# Design review: a nanobody against a DUF4287 domain-containing protein

A histidine stood out from a helix at this site, flanked by valine, phenylalanine and tyrosine from the starting nanobody's binding loops. It belonged to the target, a DUF4287 domain-containing protein from Actinomycetes. All structures and binding effects described here were computed, and none was measured.

Target sequence: MTSPGRGPAISYPAIEKKYGKSIDEWMKIIGTSPLTKTGELVNWLKSDHQVGHGHAMALVHRYQQEKAGA

Starting nanobody: QVQLVETGGGSVQAGDSLTLSCAASERTDNTVLLGWYRQVPGKEREPVAALFLALGDTNYADSVEGRFTISRDNAKNTMYLRMSSLKPEDTAVYYCAAGERISEDYYRYYWGQGTQVTVSS

Backbone model:
């Protein structure tokens, strides 16, 4: 494994394909969660929706980005 | 492209504290996520802590929650991992990471070279 430098890429279209849900659908799912803390949301996506860690991070980031821009 | 350098690793005893630092070569508006990962030989690199730059929120692996704290000093382009109540199970090479937005639909992570943390009983 090459240690320094370029790591994995995260693609929102690839997330949609892998889990069969659009990004907008994911935003609704996160928005209806009873959890309010970012750490809990990431862990909840991983445990309750079987989303990989990098994908969960990207979904929560998109959610926060939309929330900050609203 | 951002380059990351970890420092602060070393050998300590169980119960001790240690703070890791990660210096970034440049600040860019495209950096949206910061984090720490760790790797034990023969295992996959695992997430430890993350900082979401949009709102400043954090995420921690269950195994370190309550013991580790990620933070950032914006003035120095440096992030930190404060580790307390260290356990032998925390022994690993620790990598800092930055998630860079390449487009609206595409992010890429970048890693530092790693710093060894060894916790003896």
């Amino acid at each position: 494994m090459t240690s320094p430098g370029r790591g994995p890429a995260i693609s929102y279209p690839a997330i949609e394909k892998k889990y069969g849900k659009s990004i907008d659908e994911w935003m609704k799912i996160i928005g209806t969660s009873p959890l309010t803390k970012t750490g809990e949301l990431v862990n909840w996506l991983k445990s309750d929706h079987q989303v990989g860690h990098g994908h969960a991070m990207a979904l929560v980031h998109r959610y926060q980005q939309e929330k900050a821009g609203a | 492209q951002v380059q990351l350098v970890e420092t602060g690793g070393g050998s300590v005893q169980a119960g001790d504290s240690l703070t890791l630092s990660c210096a970034a070569s440049e600040r860019t508006d495209n950096t949206v996520l910061l984090g720490w990962y760790r790797q034990v030989p023969g295992k996959e690199r695992e997430p430890v802590a993350a900082l979401f730059l949009a709102l400043g929120d954090t995420n921690y692996a269950d195994s370190v929650e309550g013991r580790f704290t990620i933070s950032r000093d914006n003035a120095k382009n440096t992030m930190y991992l404060r580790m307390s109540s260290l356990k032998p199970e925390d022994t690993a090479v620790y990598y800092c990471a930055a998630g860079e937005r390449i487009s609206e639909d595409y992010y890429r992570y970048y890693w530092g070279q790693g710093t060894q943390v060894t916790v003896s009983s």

Numbering is sequential along each chain and follows no antibody scheme. All edits were made in the nanobody, and the starting design was the first running best.

## Tyrosine 106 to phenylalanine, tyrosine 110 to serine

In CDR3, Tyr106 lay against target Ala9 and Ser11, and Tyr110 against target Arg6. The variant's predicted grip was far looser than before. No reliable placement emerged to explain why. Losing the whole ring at 110 may have cost more than losing the hydroxyl at 106.

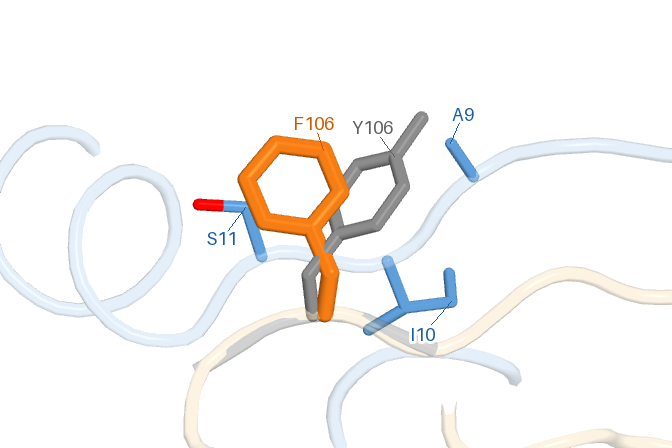
Tyrosine 106 to phenylalanine, with the old side chain gray, the new one orange, and target Ala9, Ile10 and Ser11 blue. Throughout, dashed lines are the polar contacts of just the one model drawn; the discussion ignores those that don't recur across predictions.

## Aspartate 57 to leucine

Asp57 in CDR2 hydrogen-bonded to target Thr38 and Gln64. With leucine there, the computed verdict was severe impairment of binding, and the complex could not be modelled with confidence. Leucine's side chain cannot form those bonds, which suggests that this spot needed a polar group.

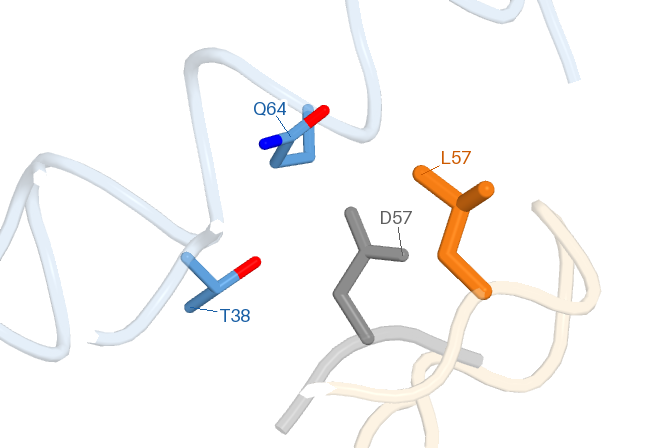
Aspartate 57 to leucine, beside target Thr38 and Gln64.

## Asparagine 59 to glutamate, tyrosine 109 to valine

Asn59 in CDR2 hydrogen-bonded to target Asn43 and the Gly39 backbone. Tyr109 in CDR3 paired its backbone with target Gly7 and Pro8 and rested on Pro8 and Ile10. The edits brought a decline in predicted binding.

The nanobody shifted, with Glu59 bonding to target Thr38, while Val109 touched target Met57 and lost the backbone bond to Pro8. Either the longer, charged side chain or the missing ring could have unsettled the fit.

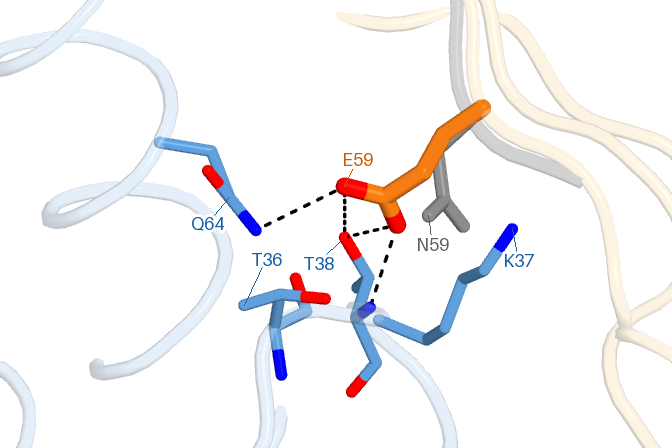
Asparagine 59 to glutamate near target Lys37 and Thr38, with the old binder laid onto the new pose.

## Arginine 101 to glutamine

Arg101 in CDR3 had no stable contact with the target. The glutamine variant's modelled grip was about as tight as before, and the starting design remained the running best. Gln101 hydrogen-bonded to target Tyr12 and touched Gln65, but losses elsewhere, including the backbone bond from binder Thr58 to target Gly39, may have cancelled the gain.

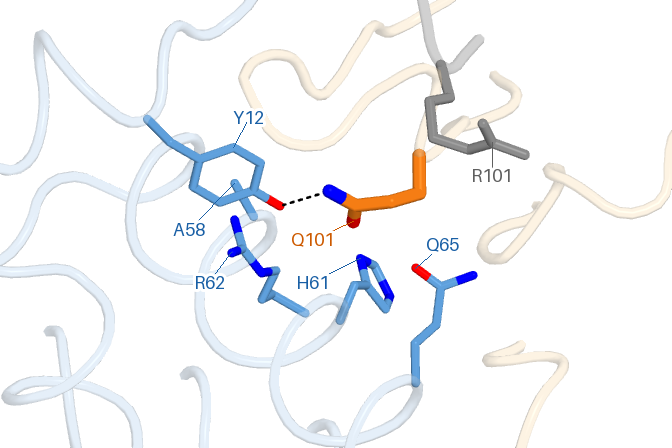
Arginine 101 to glutamine, with target Tyr12, Arg62 and Gln65.

## Phenylalanine 52 to methionine, tyrosine 107 to phenylalanine

Phe52 in CDR2 sat among target Thr38, Val42, Met57, Val60, His61 and Gln64. Tyr107 in CDR3 paired its backbone with target Ile10, leaned on Tyr12 and hydrogen-bonded to His61. The verdict for predicted binding was heavy impairment, with no dependable pose. The edits removed a ring and a hydroxyl next to target His61, and either loss could have mattered.

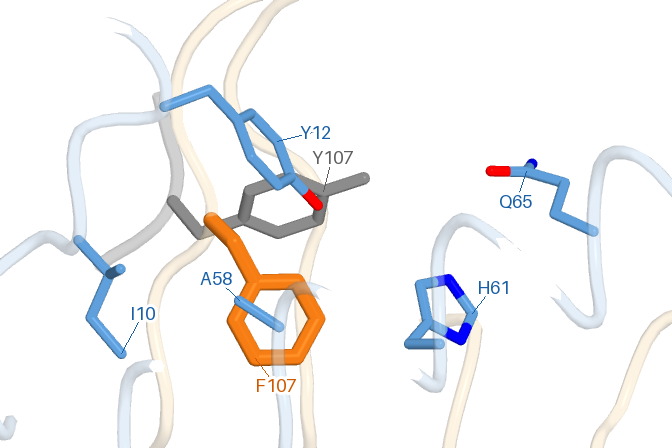
Tyrosine 107 to phenylalanine, among target Ile10, Tyr12 and His61.

## Leucine 55 to isoleucine, glutamate 104 to threonine

Leu55 in CDR2 touched target Gln64, and the backbone of Glu104 in CDR3 hydrogen-bonded to target Arg62. These edits produced a decline in computed binding.

Ile55 added contact with target Thr38, but Thr104 only grazed target Tyr12 and Arg62, and binder Thr58 lost its backbone bond. Removing a negative charge near that arginine may have contributed.

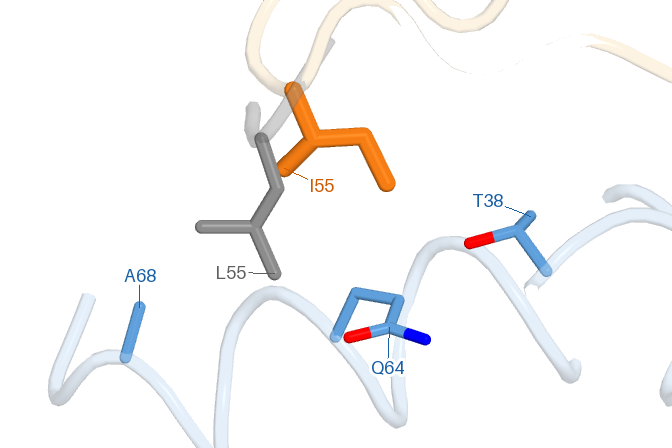
Leucine 55 to isoleucine, near target Thr38, Gln64 and Ala68.

## Phenylalanine 52 to serine, tyrosine 109 to glutamate

Phe52 covered the target's helical face, while Tyr109 lay on its strand at Pro8 and Ile10. This variant was predicted to hold the target far more loosely, and its position was uncertain. A small polar residue and a charged one were probably poor substitutes for rings on these largely nonpolar surfaces.

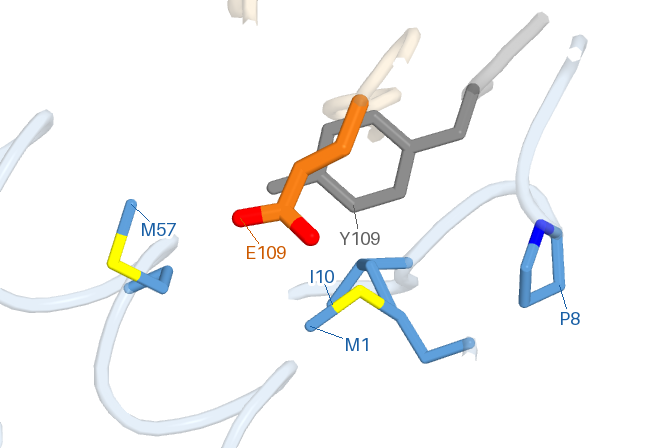
Tyrosine 109 to glutamate, with target Pro8, Ile10 and Met57.

## Aspartate 105 to serine

Asp105 in CDR3 paired its backbone with target Tyr12, touched Pro13 and formed a salt bridge with Arg62. With serine introduced, the modelled verdict was improved binding, and this design became the running best.

Ser105 gave up the salt bridge and the proline contact, but kept the backbone bond and settled against target Tyr12. Elsewhere, the backbone of binder Tyr60 bonded to target Asn43, and binder Arg101 reached target His61. The smaller residue may have let the loop seat better, outweighing the lost charge pair.

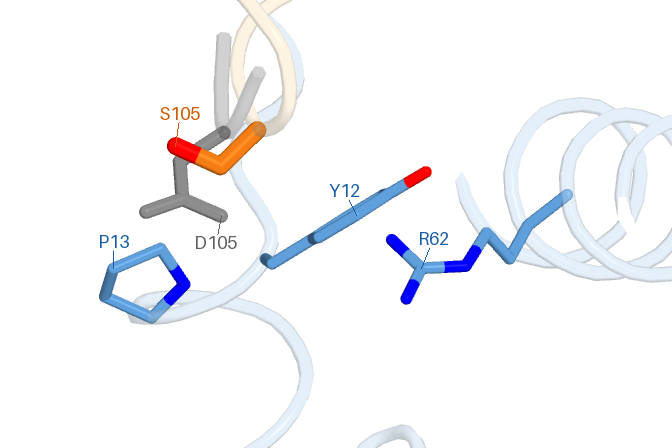
Aspartate 105 to serine, beside target Tyr12, Pro13 and Arg62.

## Tyrosine 106 to tryptophan, tyrosine 109 to asparagine

Both tyrosines lay along the target's strand, Tyr106 over its Ala9 and Ser11, and Tyr109 over its Gly7, Pro8 and Ile10. The edits gave a steep decline in predicted binding.

Trp106 kept the same partners, whereas Asn109 retained only the backbone bond to target Gly7. That points to lost ring packing at 109, although the edits were not separated.

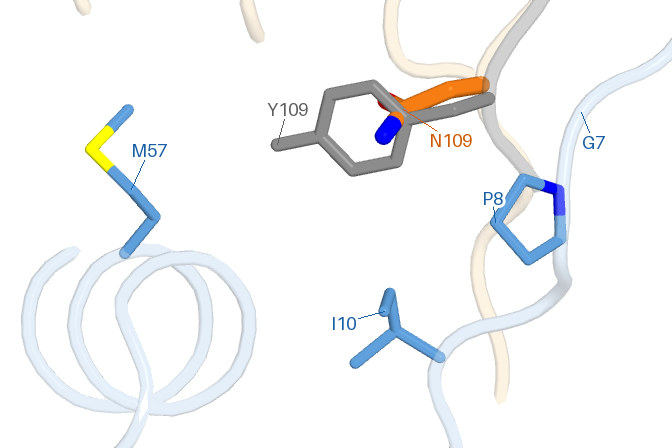
Tyrosine 109 to asparagine, with target Gly7, Pro8 and Ile10.

## Leucine 33 to glutamate, tyrosine 107 to arginine

Leu33 in CDR1 touched target Met57. In the running best, Tyr107 nestled against target Ala58 and hydrogen-bonded to Tyr12 and His61. The variant's expected grip was much looser, and no trustworthy pose was found. Both edits put charges in closely packed places, where shedding water would probably be costly.

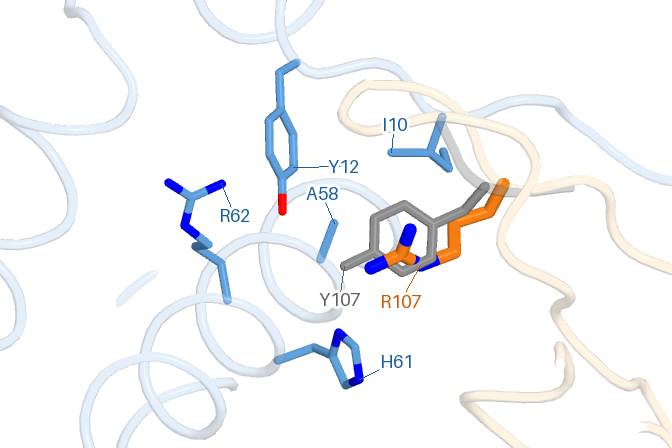
Tyrosine 107 to arginine, laid onto the earlier pose near target Tyr12, Ala58 and His61.

## Arginine 101 to threonine, tyrosine 107 to phenylalanine

Arg101 rested on target His61, close to the positive charge of Arg62, while Tyr107 bridged target Tyr12 and His61. The computed verdict on this pair was greatly impaired binding.

Thr101 made no lasting contact. Phe107 kept the backbone bond to target Ile10 and touched Ile10 and Ala58, but the side-chain hydrogen bonds were gone. The missing hydroxyl was a likely cause, possibly compounded by the edit at 101.

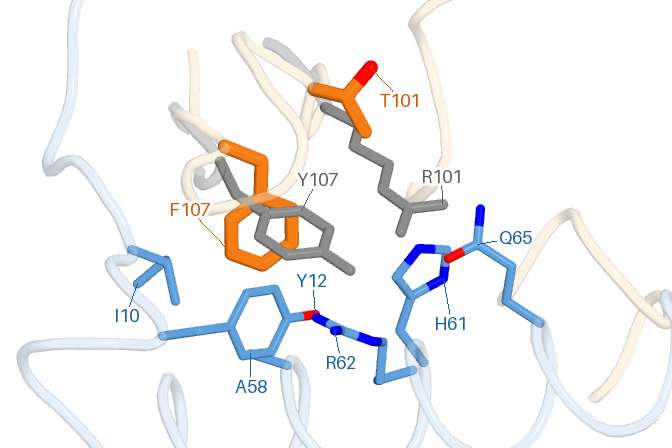
Arginine 101 to threonine and tyrosine 107 to phenylalanine, with target Tyr12, His61 and Arg62.

## Alanine 50 to glycine, tyrosine 107 to phenylalanine

Ala50 in CDR2 touched target Met57, and Tyr107 offered its hydroxyl to target Tyr12 and His61. Introducing both edits led to a sharp fall in modelled binding.

Gly50 scarcely reached the methionine. Phe107 still lay against both target rings but bonded to neither. Packing alone seemed insufficient at 107, though the lost methyl group at 50 may have shared the blame.

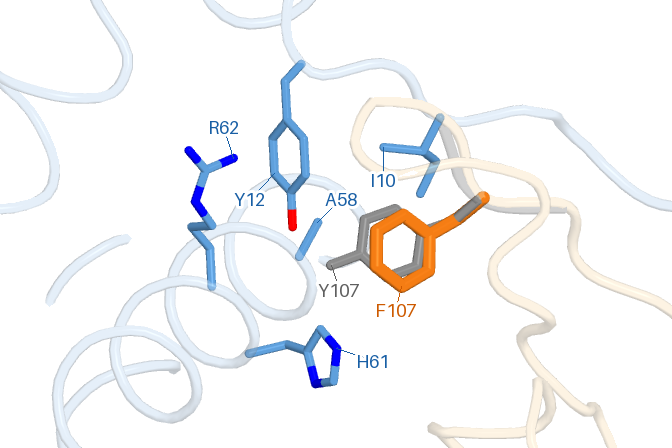
Tyrosine 107 to phenylalanine, beside target Tyr12, Ala58 and His61.

## Arginine 108 to glutamine, tyrosine 109 to tryptophan

Arg108 in CDR3 bonded to the backbone of target Gly7 but sat close to the like charge of target Arg6. Tyr109 covered target Gly7, Pro8 and Ile10. The variant's predicted grip was tighter than before, and both edits joined Ser105 in the running best.

Gln108 hydrogen-bonded to target Arg6 and to the backbones of Gly7 and Pro8. Trp109 kept the backbone pairing and lay on target Gly7 and Pro8, though no longer on Ile10. Exchanging repulsion for a hydrogen bond while retaining a ring next door plausibly explained the joint gain.

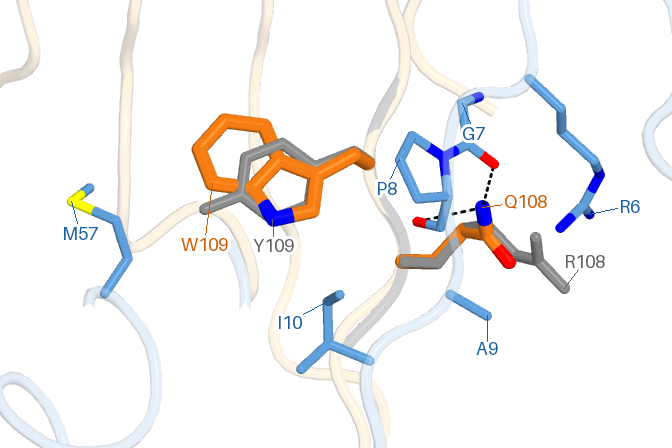
Arginine 108 to glutamine and tyrosine 109 to tryptophan, along target Arg6, Gly7 and Pro8.

## Tyrosine 106 to phenylalanine, tyrosine 107 to serine

Tyr106 touched target Ala9 and Ser11, and Tyr107 filled the space among target Ile10, Tyr12, Ala58 and His61. Here the predicted verdict was a major loss of binding, without a credible pose. Serine has a hydroxyl, but it was probably too short to fill that space or reach the tyrosine's partners.

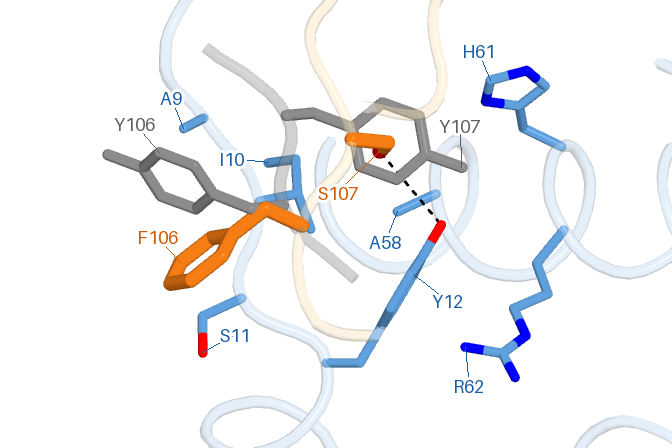
Tyrosine 106 to phenylalanine and tyrosine 107 to serine, near target Ala9, Tyr12 and His61.

## Arginine 101 to glutamine, tyrosine 106 to phenylalanine

Arg101 now touched target His61 and bonded to Gln65, still close to Arg62. Tyr106 remained on target Ala9 and Ser11. Together the edits yielded an improvement in computed binding, and both entered the running best.

Gln101 kept the bond to target Gln65 without the charge repulsion, and Phe106 kept the tyrosine's contacts. Relief of that repulsion may have helped, since the same edit at 101 had made little difference when the arginine had no stable target contact. A contribution from Phe106 could not be excluded.

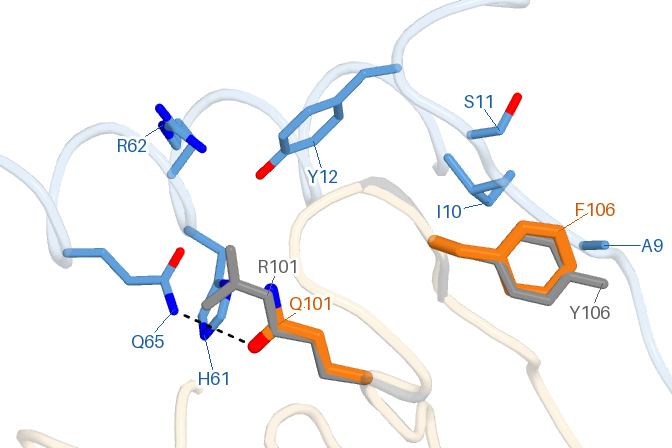
Arginine 101 to glutamine and tyrosine 106 to phenylalanine, with target Ala9, Ser11, Arg62 and Gln65.

## Valine 32 to tyrosine, tyrosine 107 to phenylalanine

Val32 in CDR1 touched target His61, to which binder Tyr107 hydrogen-bonded. The variant's modelled hold was far looser, and its placement was unresolved. Added bulk at 32 may have crowded the histidine just as the edit at 107 removed its bonding partner.

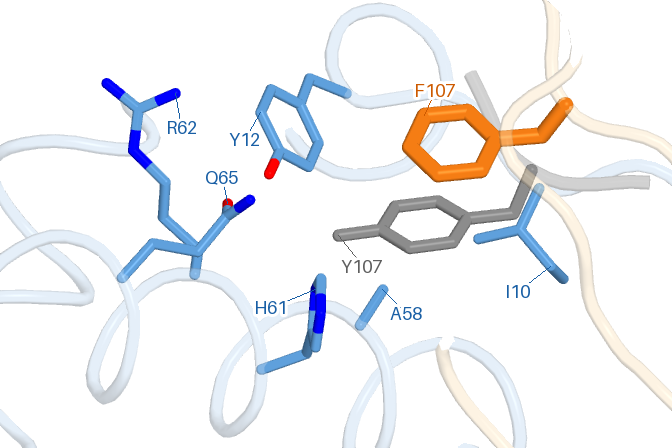
Tyrosine 107 to phenylalanine, laid onto the earlier pose among target Ile10, Tyr12 and His61.

## Valine 32 to histidine, phenylalanine 52 to histidine

Val32 and Phe52 both met target His61, and Phe52 also covered target Thr38, Val42, Met57 and Val60. With the histidines introduced, the verdict for expected binding was severe impairment.

The nanobody moved, leaving His32 brushing target His61 and His52 touching only target His61 and Gln64. Binder Ala50 also left target Met57. The polar rings probably suited this hydrophobic patch poorly.

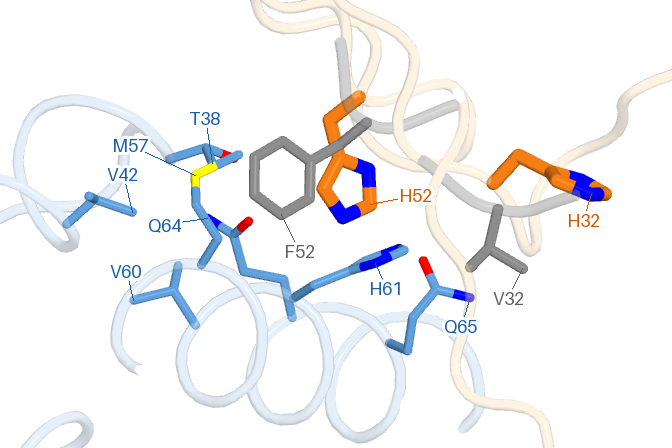
Valine 32 to histidine and phenylalanine 52 to histidine, near target Val42, Met57, Val60 and His61.

## The edits carried forward

The best design overall combined arginine 101 to glutamine, aspartate 105 to serine, tyrosine 106 to phenylalanine, arginine 108 to glutamine and tyrosine 109 to tryptophan, all in CDR3. Its predicted binding was far better than the starting design's, and its interface was modelled with confidence.

Final nanobody: QVQLVETGGGSVQAGDSLTLSCAASERTDNTVLLGWYRQVPGKEREPVAALFLALGDTNYADSVEGRFTISRDNAKNTMYLRMSSLKPEDTAVYYCAAGEQISESFYQWYWGQGTQVTVSS

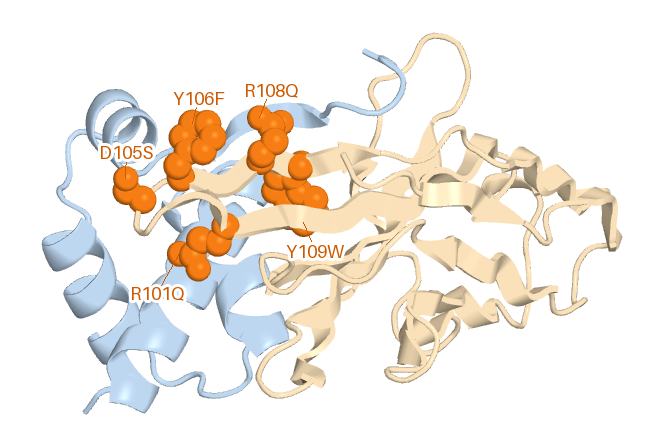
The final complex, with the target pale blue, the binder pale orange and the changed side chains as orange spheres.

## What this target wants from a binder

The predictions favored a CDR3 running along the target from Gly5 to Tyr12, held by backbone bonds from binder positions 105, 107, 109 and 111. They preferred small serine at 105, aromatic rings at 106 and 109, and neutral glutamines at 101 and 108, where arginines had faced target Arg62 and Arg6. Binder Tyr107 linked the target's strand to its helix. Every design that replaced it, even with phenylalanine, fared far worse, although each carried a second edit.

On the helices, the predictions favored nonpolar binder residues around target Met57 and His61, namely Phe52 supported by Val32, Leu33 and Ala50. Beside them, binder Asp57 and Asn59 supplied hydrogen bonds to target Thr38, Gln64, Gly39 and Asn43.

The clearest edit to avoid was aspartate 57 to leucine, which was tested alone. Paired edits also argued against losing the hydroxyl at 107, replacing Phe52, removing the rings at 109 or 110, and placing charges in the packed core of the interface.